# Tuning an antibody against a bacterial transcriptional regulator

The target is a bacterial transcriptional regulator, possibly just one domain of it, and the binder is an antibody Fv. All structures and changes in binding here are computed, not measured.

Target: MFTIDDLYFSNVPRKLACARSIYEKAGATLLDMPGMREKLSHITLLASRLQEQMAAMGMFSLCTACGEKNGGGCCSAFMANETDAVQLLLNLLLGIEIKPQRDDLLECCYLGSHGCIFRVKPIFCLNYNCHHILKNAEKKIIRDLELCASAVLQEQTIVENLLLEQVVAR

Starting design: VH: EVQLQQSGTVLARPGASVKMSCKASGYNFTKLAIHWVKQRPGQGLEWIGTIDPKKGVTSYNQKFKGKAKLTAVTSASTAYMEVSSLTNEDSAVYYCTRRKEEDGKLKVYWGQGTSVTVSS VL: DVLMTQTPLSLPVSLGDQASISCRSSQSLIDFVDENQLEWYLQKPGQSPKLLIYKASNRASGVPDRFSGSGSGTDFTLKISRVEAEDLGVYYCFQTRTVYTFGGGTKLEIK

Folding the sequences together gives this model.
Amino acid sequence: MFTIDDLYFSNVPRKLACARSIYEKAGATLLDMPGMREKLSHITLLASRLQEQMAAMGMFSLCTACGEKNGGGCCSAFMANETDAVQLLLNLLLGIEIKPQRDDLLECCYLGSHGCIFRVKPIFCLNYNCHHILKNAEKKIIRDLELCASAVLQEQTIVENLLLEQVVAR
Amino acid sequence: EVQLQQSGTVLARPGASVKMSCKASGYNFTKLAIHWVKQRPGQGLEWIGTIDPKKGVTSYNQKFKGKAKLTAVTSASTAYMEVSSLTNEDSAVYYCTRRKEEDGKLKVYWGQGTSVTVSS
Amino acid sequence: DVLMTQTPLSLPVSLGDQASISCRSSQSLIDFVDENQLEWYLQKPGQSPKLLIYKASNRASGVPDRFSGSGSGTDFTLKISRVEAEDLGVYYCFQTRTVYTFGGGTKLEIK
Repeated sequence: MFTIDDLYFSNVPRKLACARSIYEKAGATLLDMPGMREKLSHITLLASRLQEQMAAMGMFSLCTACGEKNGGGCCSAFMANETDAVQLLLNLLLGIEIKPQRDDLLECCYLGSHGCIFRVKPIFCLNYNCHHILKNAEKKIIRDLELCASAVLQEQTIVENLLLEQVVAR
Repeated sequence: EVQLQQSGTVLARPGASVKMSCKASGYNFTKLAIHWVKQRPGQGLEWIGTIDPKKGVTSYNQKFKGKAKLTAVTSASTAYMEVSSLTNEDSAVYYCTRRKEEDGKLKVYWGQGTSVTVSS
Repeated sequence: DVLMTQTPLSLPVSLGDQASISCRSSQSLIDFVDENQLEWYLQKPGQSPKLLIYKASNRASGVPDRFSGSGSGTDFTLKISRVEAEDLGVYYCFQTRTVYTFGGGTKLEIK
């Protein structure tokens, strides 16, 4: 059992340790919850649709270039701190190995050399439109991206609530 | 400077409800939980519950489920606690508090307390 | 719920004495990173509680070194090496491992 402070208001190392502890102790049980595997399959499909839209917009090249910048691009240490332990747990349940990619304190520690390591982006990041996209993409393309992100966000919120029922100390 | 400013003294009748406030300043209200604590006159401290002010996620001491209700209004940087079906046992000072680890050290800030007296 | 038991309920002392207060929990307070989620607070009359010790043994900012915390798991001790008049009041242990719980309090008072 874990506290609201552990899940949402601790530092990055503690949040990651919290998520790993839940995964190690209860991962199989969480996967076997009624409806959980179906929800995880659905969010994977939605994340793939989002990735297809991002690929069509050339976003992976932009994210790679940002990840190679000294000091990073739009992903910052602030963005890593906004990631909660429940979102980390979601990605662990999806089979993602989560290891910090850098320790420079300037950019997001989950931003790798080829972009973000997460299969499903944290909620804060799903609500963020990159400046490069806003400046250069057509309005229809931005709207389509936002629809894909919104679908992931909605399903991610449902999964978060199911996980909280099992992991929050009363 | 971090401050938690609590609402003033309440005199209430048995069976009524009271809603008290805790206004935060000097930090980003959405970034830290707010905890509530009860202390009856001459008695010890009891933790009531915790709220995530952004998501509204709550955790209660089992003793206070159904008795206390925690809410928050982020635009006002204010947390609220409503205590219902008041009895003499609800006469107490109620504190809000916020906790944060800064540079490896825990810092805890307390409001000044709200005194509630339920008339017999 | 985690039950926190403090002893003694009242601790009469003379100024300059050493004082020792015990806190026991009904379950281990060691968390997922092997840290004890146990705190000590002092409350003086008419004041909000003040943090003294966190993680069982770490002194909070501004707390004199005559205060020390020790113990692990379920058994914890607060010691005051030389009691001063400003140390009088009620001491509480507090667990933050799960569904936060205070101990019943120990009143430190002059003989």

Residues are numbered sequentially along each chain, not by an antibody scheme. The Fv sits mainly against the target's N-terminal stretch. VH meets target Ile4, Asp5, Tyr8 and Phe9, and reaches Glu82 and the C-terminal region. VL covers Phe2 through Asp6 and the helix carrying Arg14. Each round is compared with the parent, the best design so far.

## Round 1: VH K55G

Lys55, in CDR-H2, rests against target Tyr8 and forms a salt bridge with Glu160. The K55G variant is predicted to be a far weaker binder than the parent, and yields no reliable pose. Glycine offers neither lysine's hydrocarbon stem nor its charged tip, so both contacts are presumably lost.

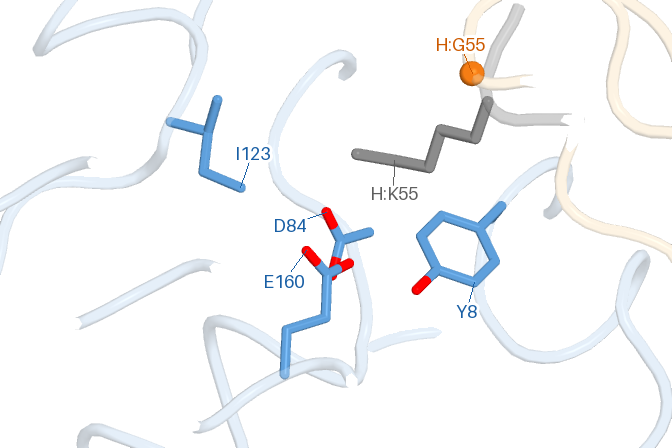
VH K55G near target Tyr8, Asp84, Ile123 and Glu160, with the old side chain gray, the new one orange and target residues blue. Each close-up shows one of several predicted models, with close polar atoms joined by dashes; a bond that most other predictions lack is treated as absent in the text.

## Round 2: VL D31A

Asp31, in CDR-L1, makes a salt bridge with target Arg14. If you make D31A, predicted binding drops sharply, and the complex cannot be modelled with confidence. A methyl group cannot pair with arginine, which likely explains the loss.

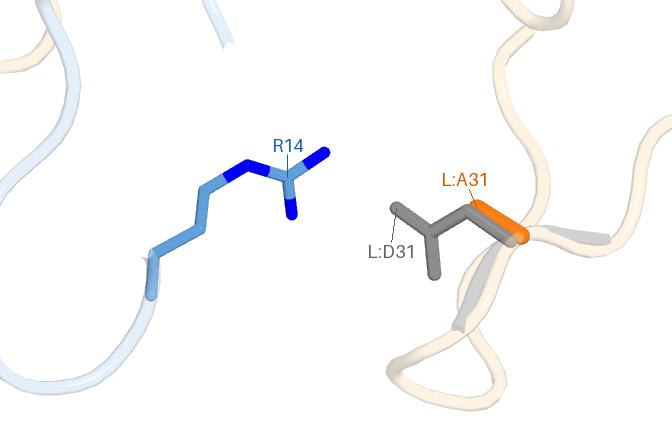
VL D31A overlaid on the parent's pose, beside target Arg14.

## Round 3: VH E102D

Glu102, in CDR-H3, has no consistent contact with the target. The binder bearing E102D is predicted to engage more tightly and becomes the parent.

The shorter acid makes no consistent contact either. Elsewhere, VL Phe32 picks up target Ser21, while VL Val99 leaves Ala169. These shifts don't clearly explain the gain, which may be indirect.

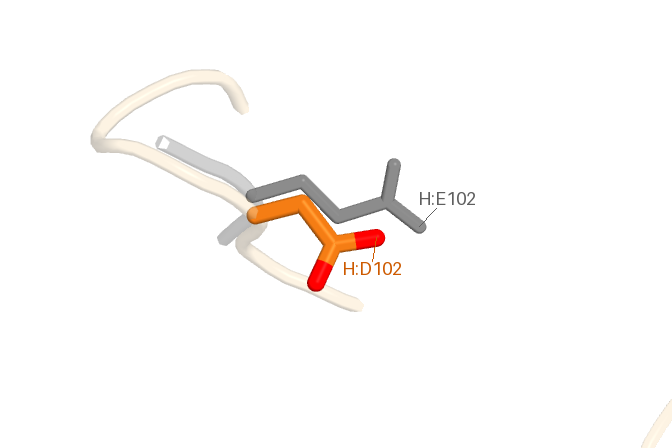
VH E102D, with no target residue close enough to draw.

## Round 4: VL F32L

Phe32, in CDR-L1, nestles among target Phe2, Asp6, Arg14, Ala17, Cys18 and Ser21. Taken alone, F32L is expected to bind much less tightly, and no dependable pose emerges. Leucine is hydrophobic too, but probably cannot fill this site as a broad, flat ring does.

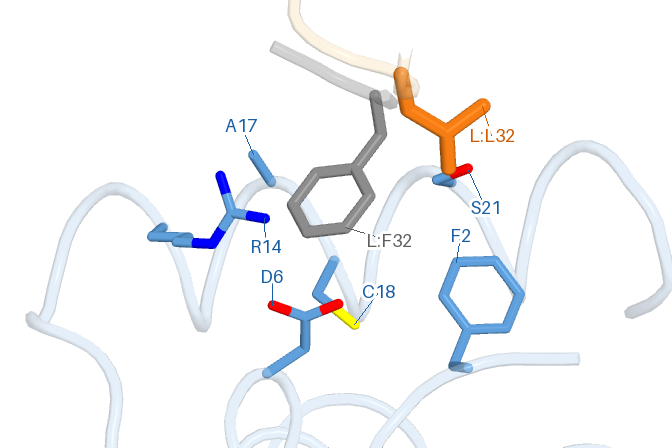
VL F32L overlaid on the parent's pose, among target Phe2, Asp6, Arg14, Ala17, Cys18 and Ser21.

## Round 5: VL V33L

Next door, Val33 only grazes target Arg14 and Ala17. With V33L, the binder is computed to bind about as strongly as the parent, which stays. Leucine does settle against both residues, but added contact at this apparent rim seems to buy little.

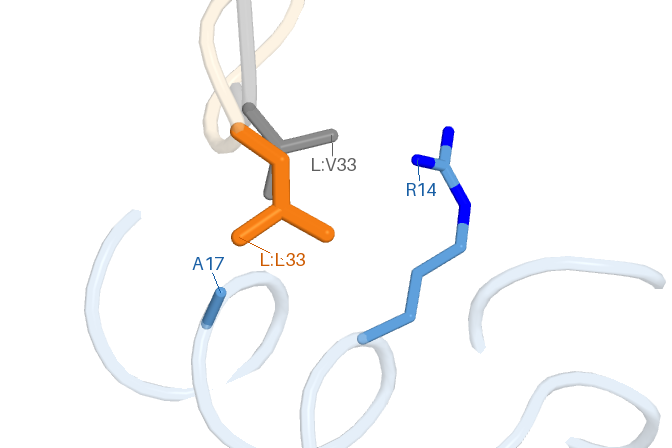
VL V33L beside target Arg14 and Ala17.

## Round 6: VL F32Q

This mutation trades the Phe32 ring, lodged between target Phe2 and the Arg14 helix, for a polar amide. F32Q is predicted to be a far worse binder, with no trustworthy pose. Together with the leucine result, this suggests the site wants aromatic size and shape.

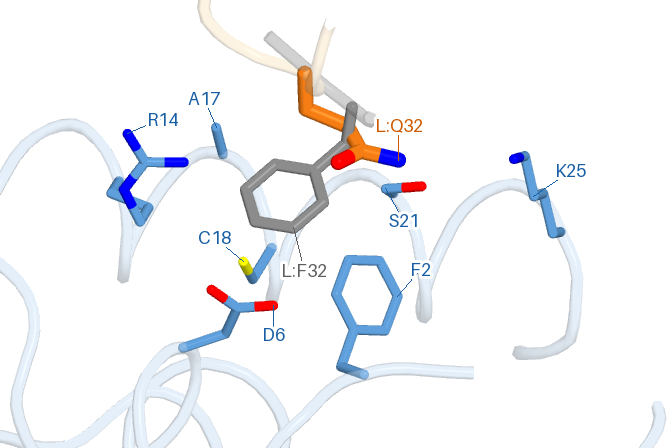
VL F32Q among target Phe2, Asp6, Arg14, Ala17, Cys18, Ser21 and Lys25.

## Round 7: VH S59R and VL R97K

VH Ser59, in CDR-H2, touches target Ile4 and hydrogen-bonds to the Ala169 backbone. VL Arg97, in CDR-L3, brushes Met1 and Thr3. The double variant is a much weaker predicted binder, and its placement is uncertain. Arginine may fit poorly where serine sat, but the two mutations cannot be separated.

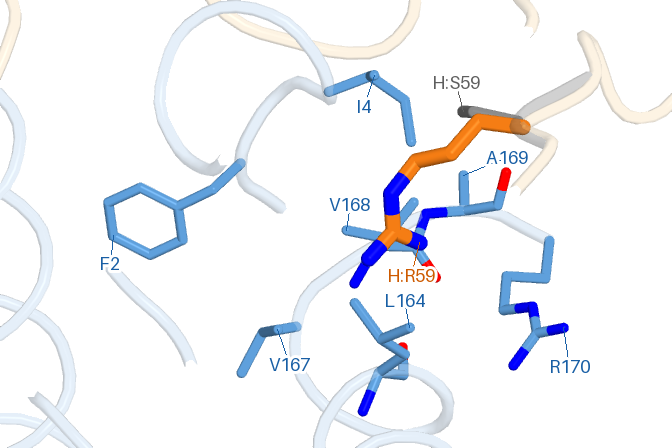
VH S59R overlaid on the parent's pose, near target Phe2, Ile4, Leu164 and Val167 through Arg170.

## Round 8: VL Y100P

Tyr100, in CDR-L3, lies against target Thr3 and hydrogen-bonds to Asp5. Make Y100P, and computed binding falls steeply, leaving no convincing pose. Proline lacks the aromatic ring and hydroxyl that likely hold these residues, and may also distort the loop.

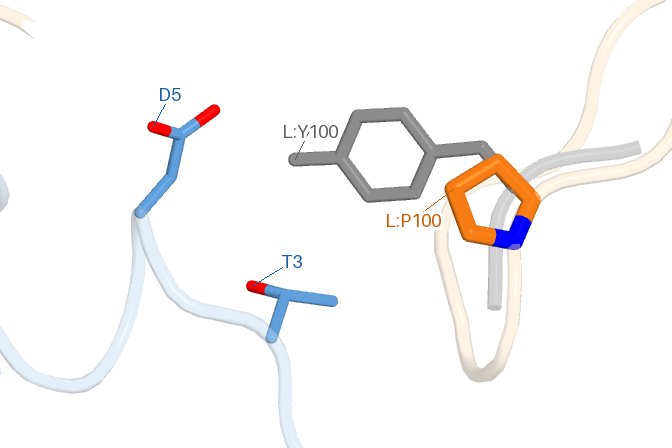
VL Y100P overlaid on the parent's pose, beside target Thr3 and Asp5.

## Round 9: VH D52A and VL Q37K

VH Asp52, in CDR-H2, sits against target Phe9, and VL Gln37, in CDR-L1, skims Arg14. The binder bearing both mutations is predicted to engage more tightly and becomes the parent.

Ala52 keeps the Phe9 contact, while Lys37 puts a positive charge near the positive Arg14. Removing an acid from beside a hydrophobic ring is the more plausible benefit, but neither mutation is tested alone.

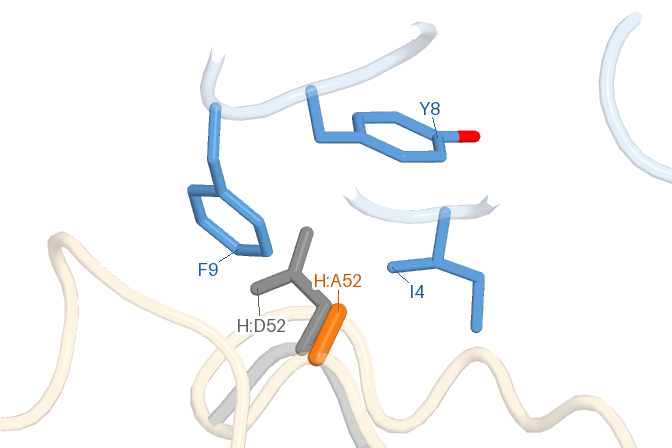
VH D52A near target Ile4, Tyr8 and Phe9.

## Round 10: VH S59E

Ser59 still links target Ile4 and the Ala169 backbone. On its own, S59E is expected to bind about as tightly as the parent, and is not kept.

Glutamate lies against target Thr3, Ile4 and Val168, and hydrogen-bonds to the Ile4 backbone instead. VH Arg99 also gains a salt bridge with Asp5. The new contacts appear to compensate for the old, so this position can take a longer polar side chain.

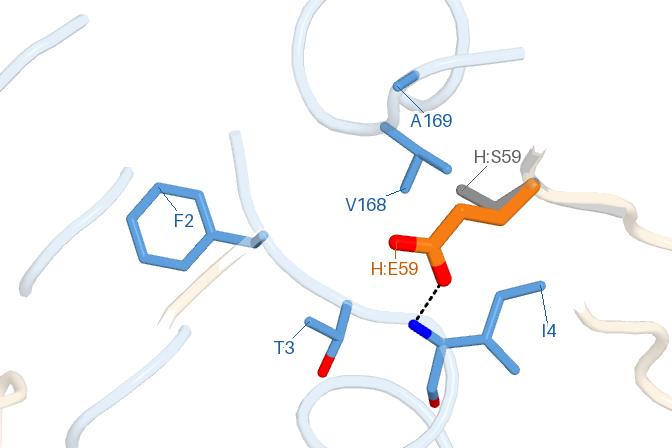
VH S59E among target Phe2, Thr3, Ile4, Val168 and Ala169.

## Round 11: VH K31F and VH L32I

In CDR-H1, Lys31 forms a salt bridge with target Glu82, and Leu32 lightly touches Phe9. This pair is computed to bind far more weakly, with no settled pose. Losing the salt bridge is an obvious suspect, though isoleucine's branching could also disturb the loop.

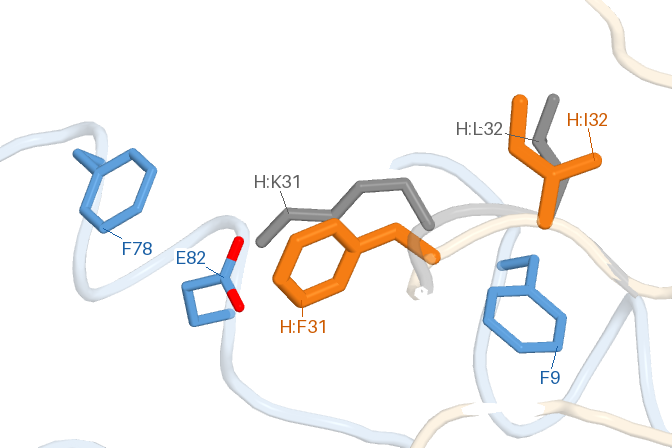
VH K31F and L32I overlaid on the parent's pose, near target Phe9, Phe78 and Glu82.

## Round 12: VH R99N and VL Y100S

VH Arg99, in CDR-H3, only just reaches target Asp5, while VL Tyr100 hydrogen-bonds to it and covers Thr3. The variant is predicted to be a worse binder than the parent.

Asn99 remains marginal, and Ser100 has no lasting target contact. VH Val57, Tyr60 and Lys65 lose contacts with target Leu164, Ala169 and Arg170, respectively, although VH Lys55 gains packing against Glu160 and VL Val99 against Arg170. Serine is probably too short to replace tyrosine, but R99N may share the blame.

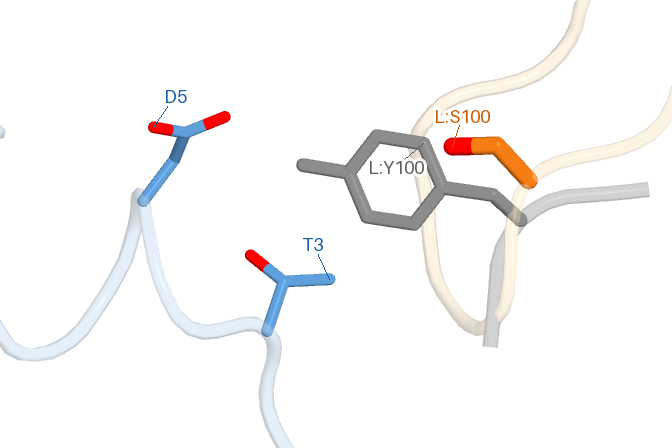
VL Y100S beside target Thr3 and Asp5.

## Round 13: VH A52L and VL T98L

VH Ala52 rests on target Phe9, and VL Thr98, in CDR-L3, hydrogen-bonds to the Met1 backbone. The double-leucine variant is a far weaker predicted binder and has no reliable pose. Leucine may crowd Phe9 at one site, and lacks threonine's hydroxyl at the other. Either could be responsible.

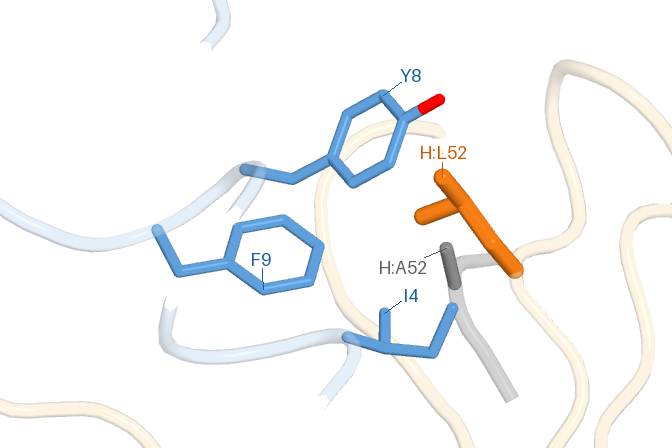
VH A52L near target Ile4, Tyr8 and Phe9.

## Round 14: VH L32A

Leu32 makes only glancing contact with target Phe9. If you make L32A, predicted binding goes up, and this becomes the parent. Alanine touches Phe9 just as lightly, so the contacts offer no explanation. A smaller side chain might let CDR-H1 settle more comfortably.

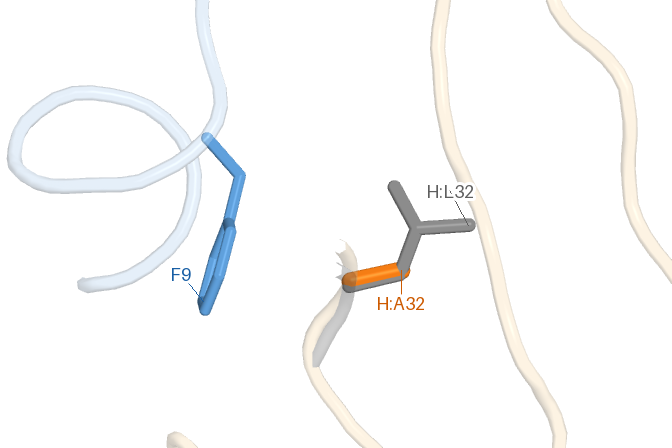
VH L32A beside target Phe9.

## Round 15: VH A32G and VH S59L

Ala32 grazes target Phe9, while Ser59 contacts Ile4 and the Ala169 backbone. The binder bearing both mutations is expected to engage much less tightly, and cannot be placed with confidence. Glycine may loosen CDR-H1, and leucine's side chain cannot hydrogen-bond as serine's and glutamate's can. Their shares of the loss are unknown.

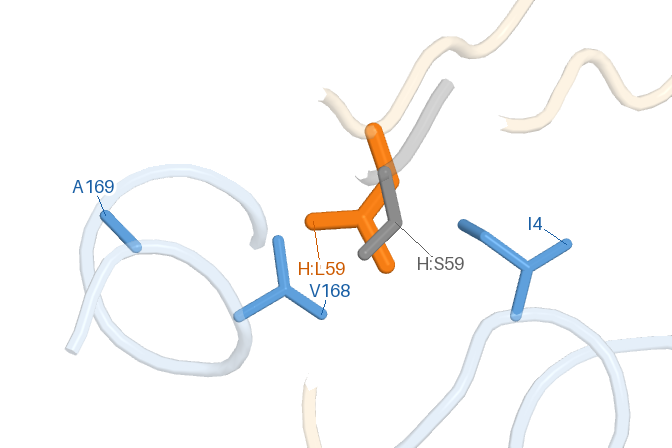
VH S59L near target Ile4, Val168 and Ala169.

## Round 16: VL R97G

In the current parent, Arg97 sits near the like-charged target Lys25. Taken alone, R97G is predicted to bind about as tightly, so the parent stays. Gly97 just brushes Thr3, and VL Thr98 loses its hydrogen bond to Met1. Relief from repulsion may offset that loss.

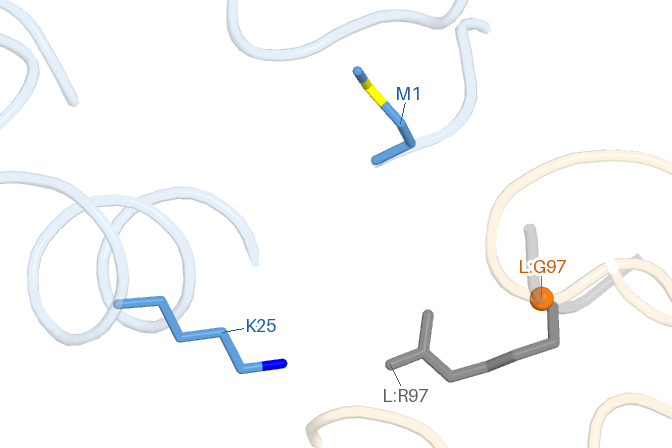
VL R97G near target Met1 and Lys25.

## The final design

The best design is the one from round 14, carrying VH L32A, D52A and E102D, plus VL Q37K. It is predicted to bind far better than the start, with a confidently modelled interface.

Final design: VH: EVQLQQSGTVLARPGASVKMSCKASGYNFTKAAIHWVKQRPGQGLEWIGTIAPKKGVTSYNQKFKGKAKLTAVTSASTAYMEVSSLTNEDSAVYYCTRRKEDDGKLKVYWGQGTSVTVSS VL: DVLMTQTPLSLPVSLGDQASISCRSSQSLIDFVDENKLEWYLQKPGQSPKLLIYKASNRASGVPDRFSGSGSGTDFTLKISRVEAEDLGVYYCFQTRTVYTFGGGTKLEIK

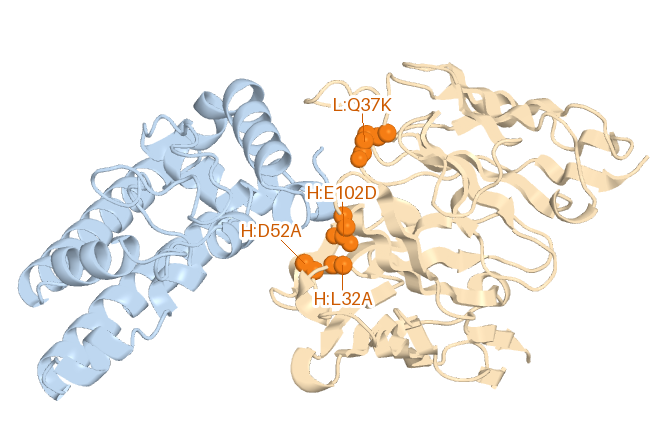
The final complex, with the target pale blue, the binder pale orange and side chains that differ from the start as orange spheres.

## What this target wants

The predictions favor an aromatic ring at VL 32, between target Phe2 and the Arg14 helix, and tyrosine at VL 100, covering Thr3 and bonding to Asp5. In the final model, VH His35 and Arg99 also hold Asp5, while VH Thr50 and Val57 rest on Ile4.

They also favor complementary charges: VL Asp31 for target Arg14, joined by VL Glu35, and VH Lys55 for Glu160 and Asp84, with its stem along Tyr8. VH Lys31 opposite Glu82 looks worth keeping, though it is only changed as part of a pair.

Near target Phe9, alanine is favored at VH 32 and, less certainly, VH 52. VH 59 accepts serine or glutamate, both able to hydrogen-bond to the target backbone. VL 33 and VL 97 tolerate the single swaps tried, without gain.

The predictions argue against removing the VL Phe32 or Tyr100 rings, or the charges at VL 31 and VH 55. On the weaker evidence of paired mutations, also avoid leucine at VH 52, and arginine or leucine at VH 59.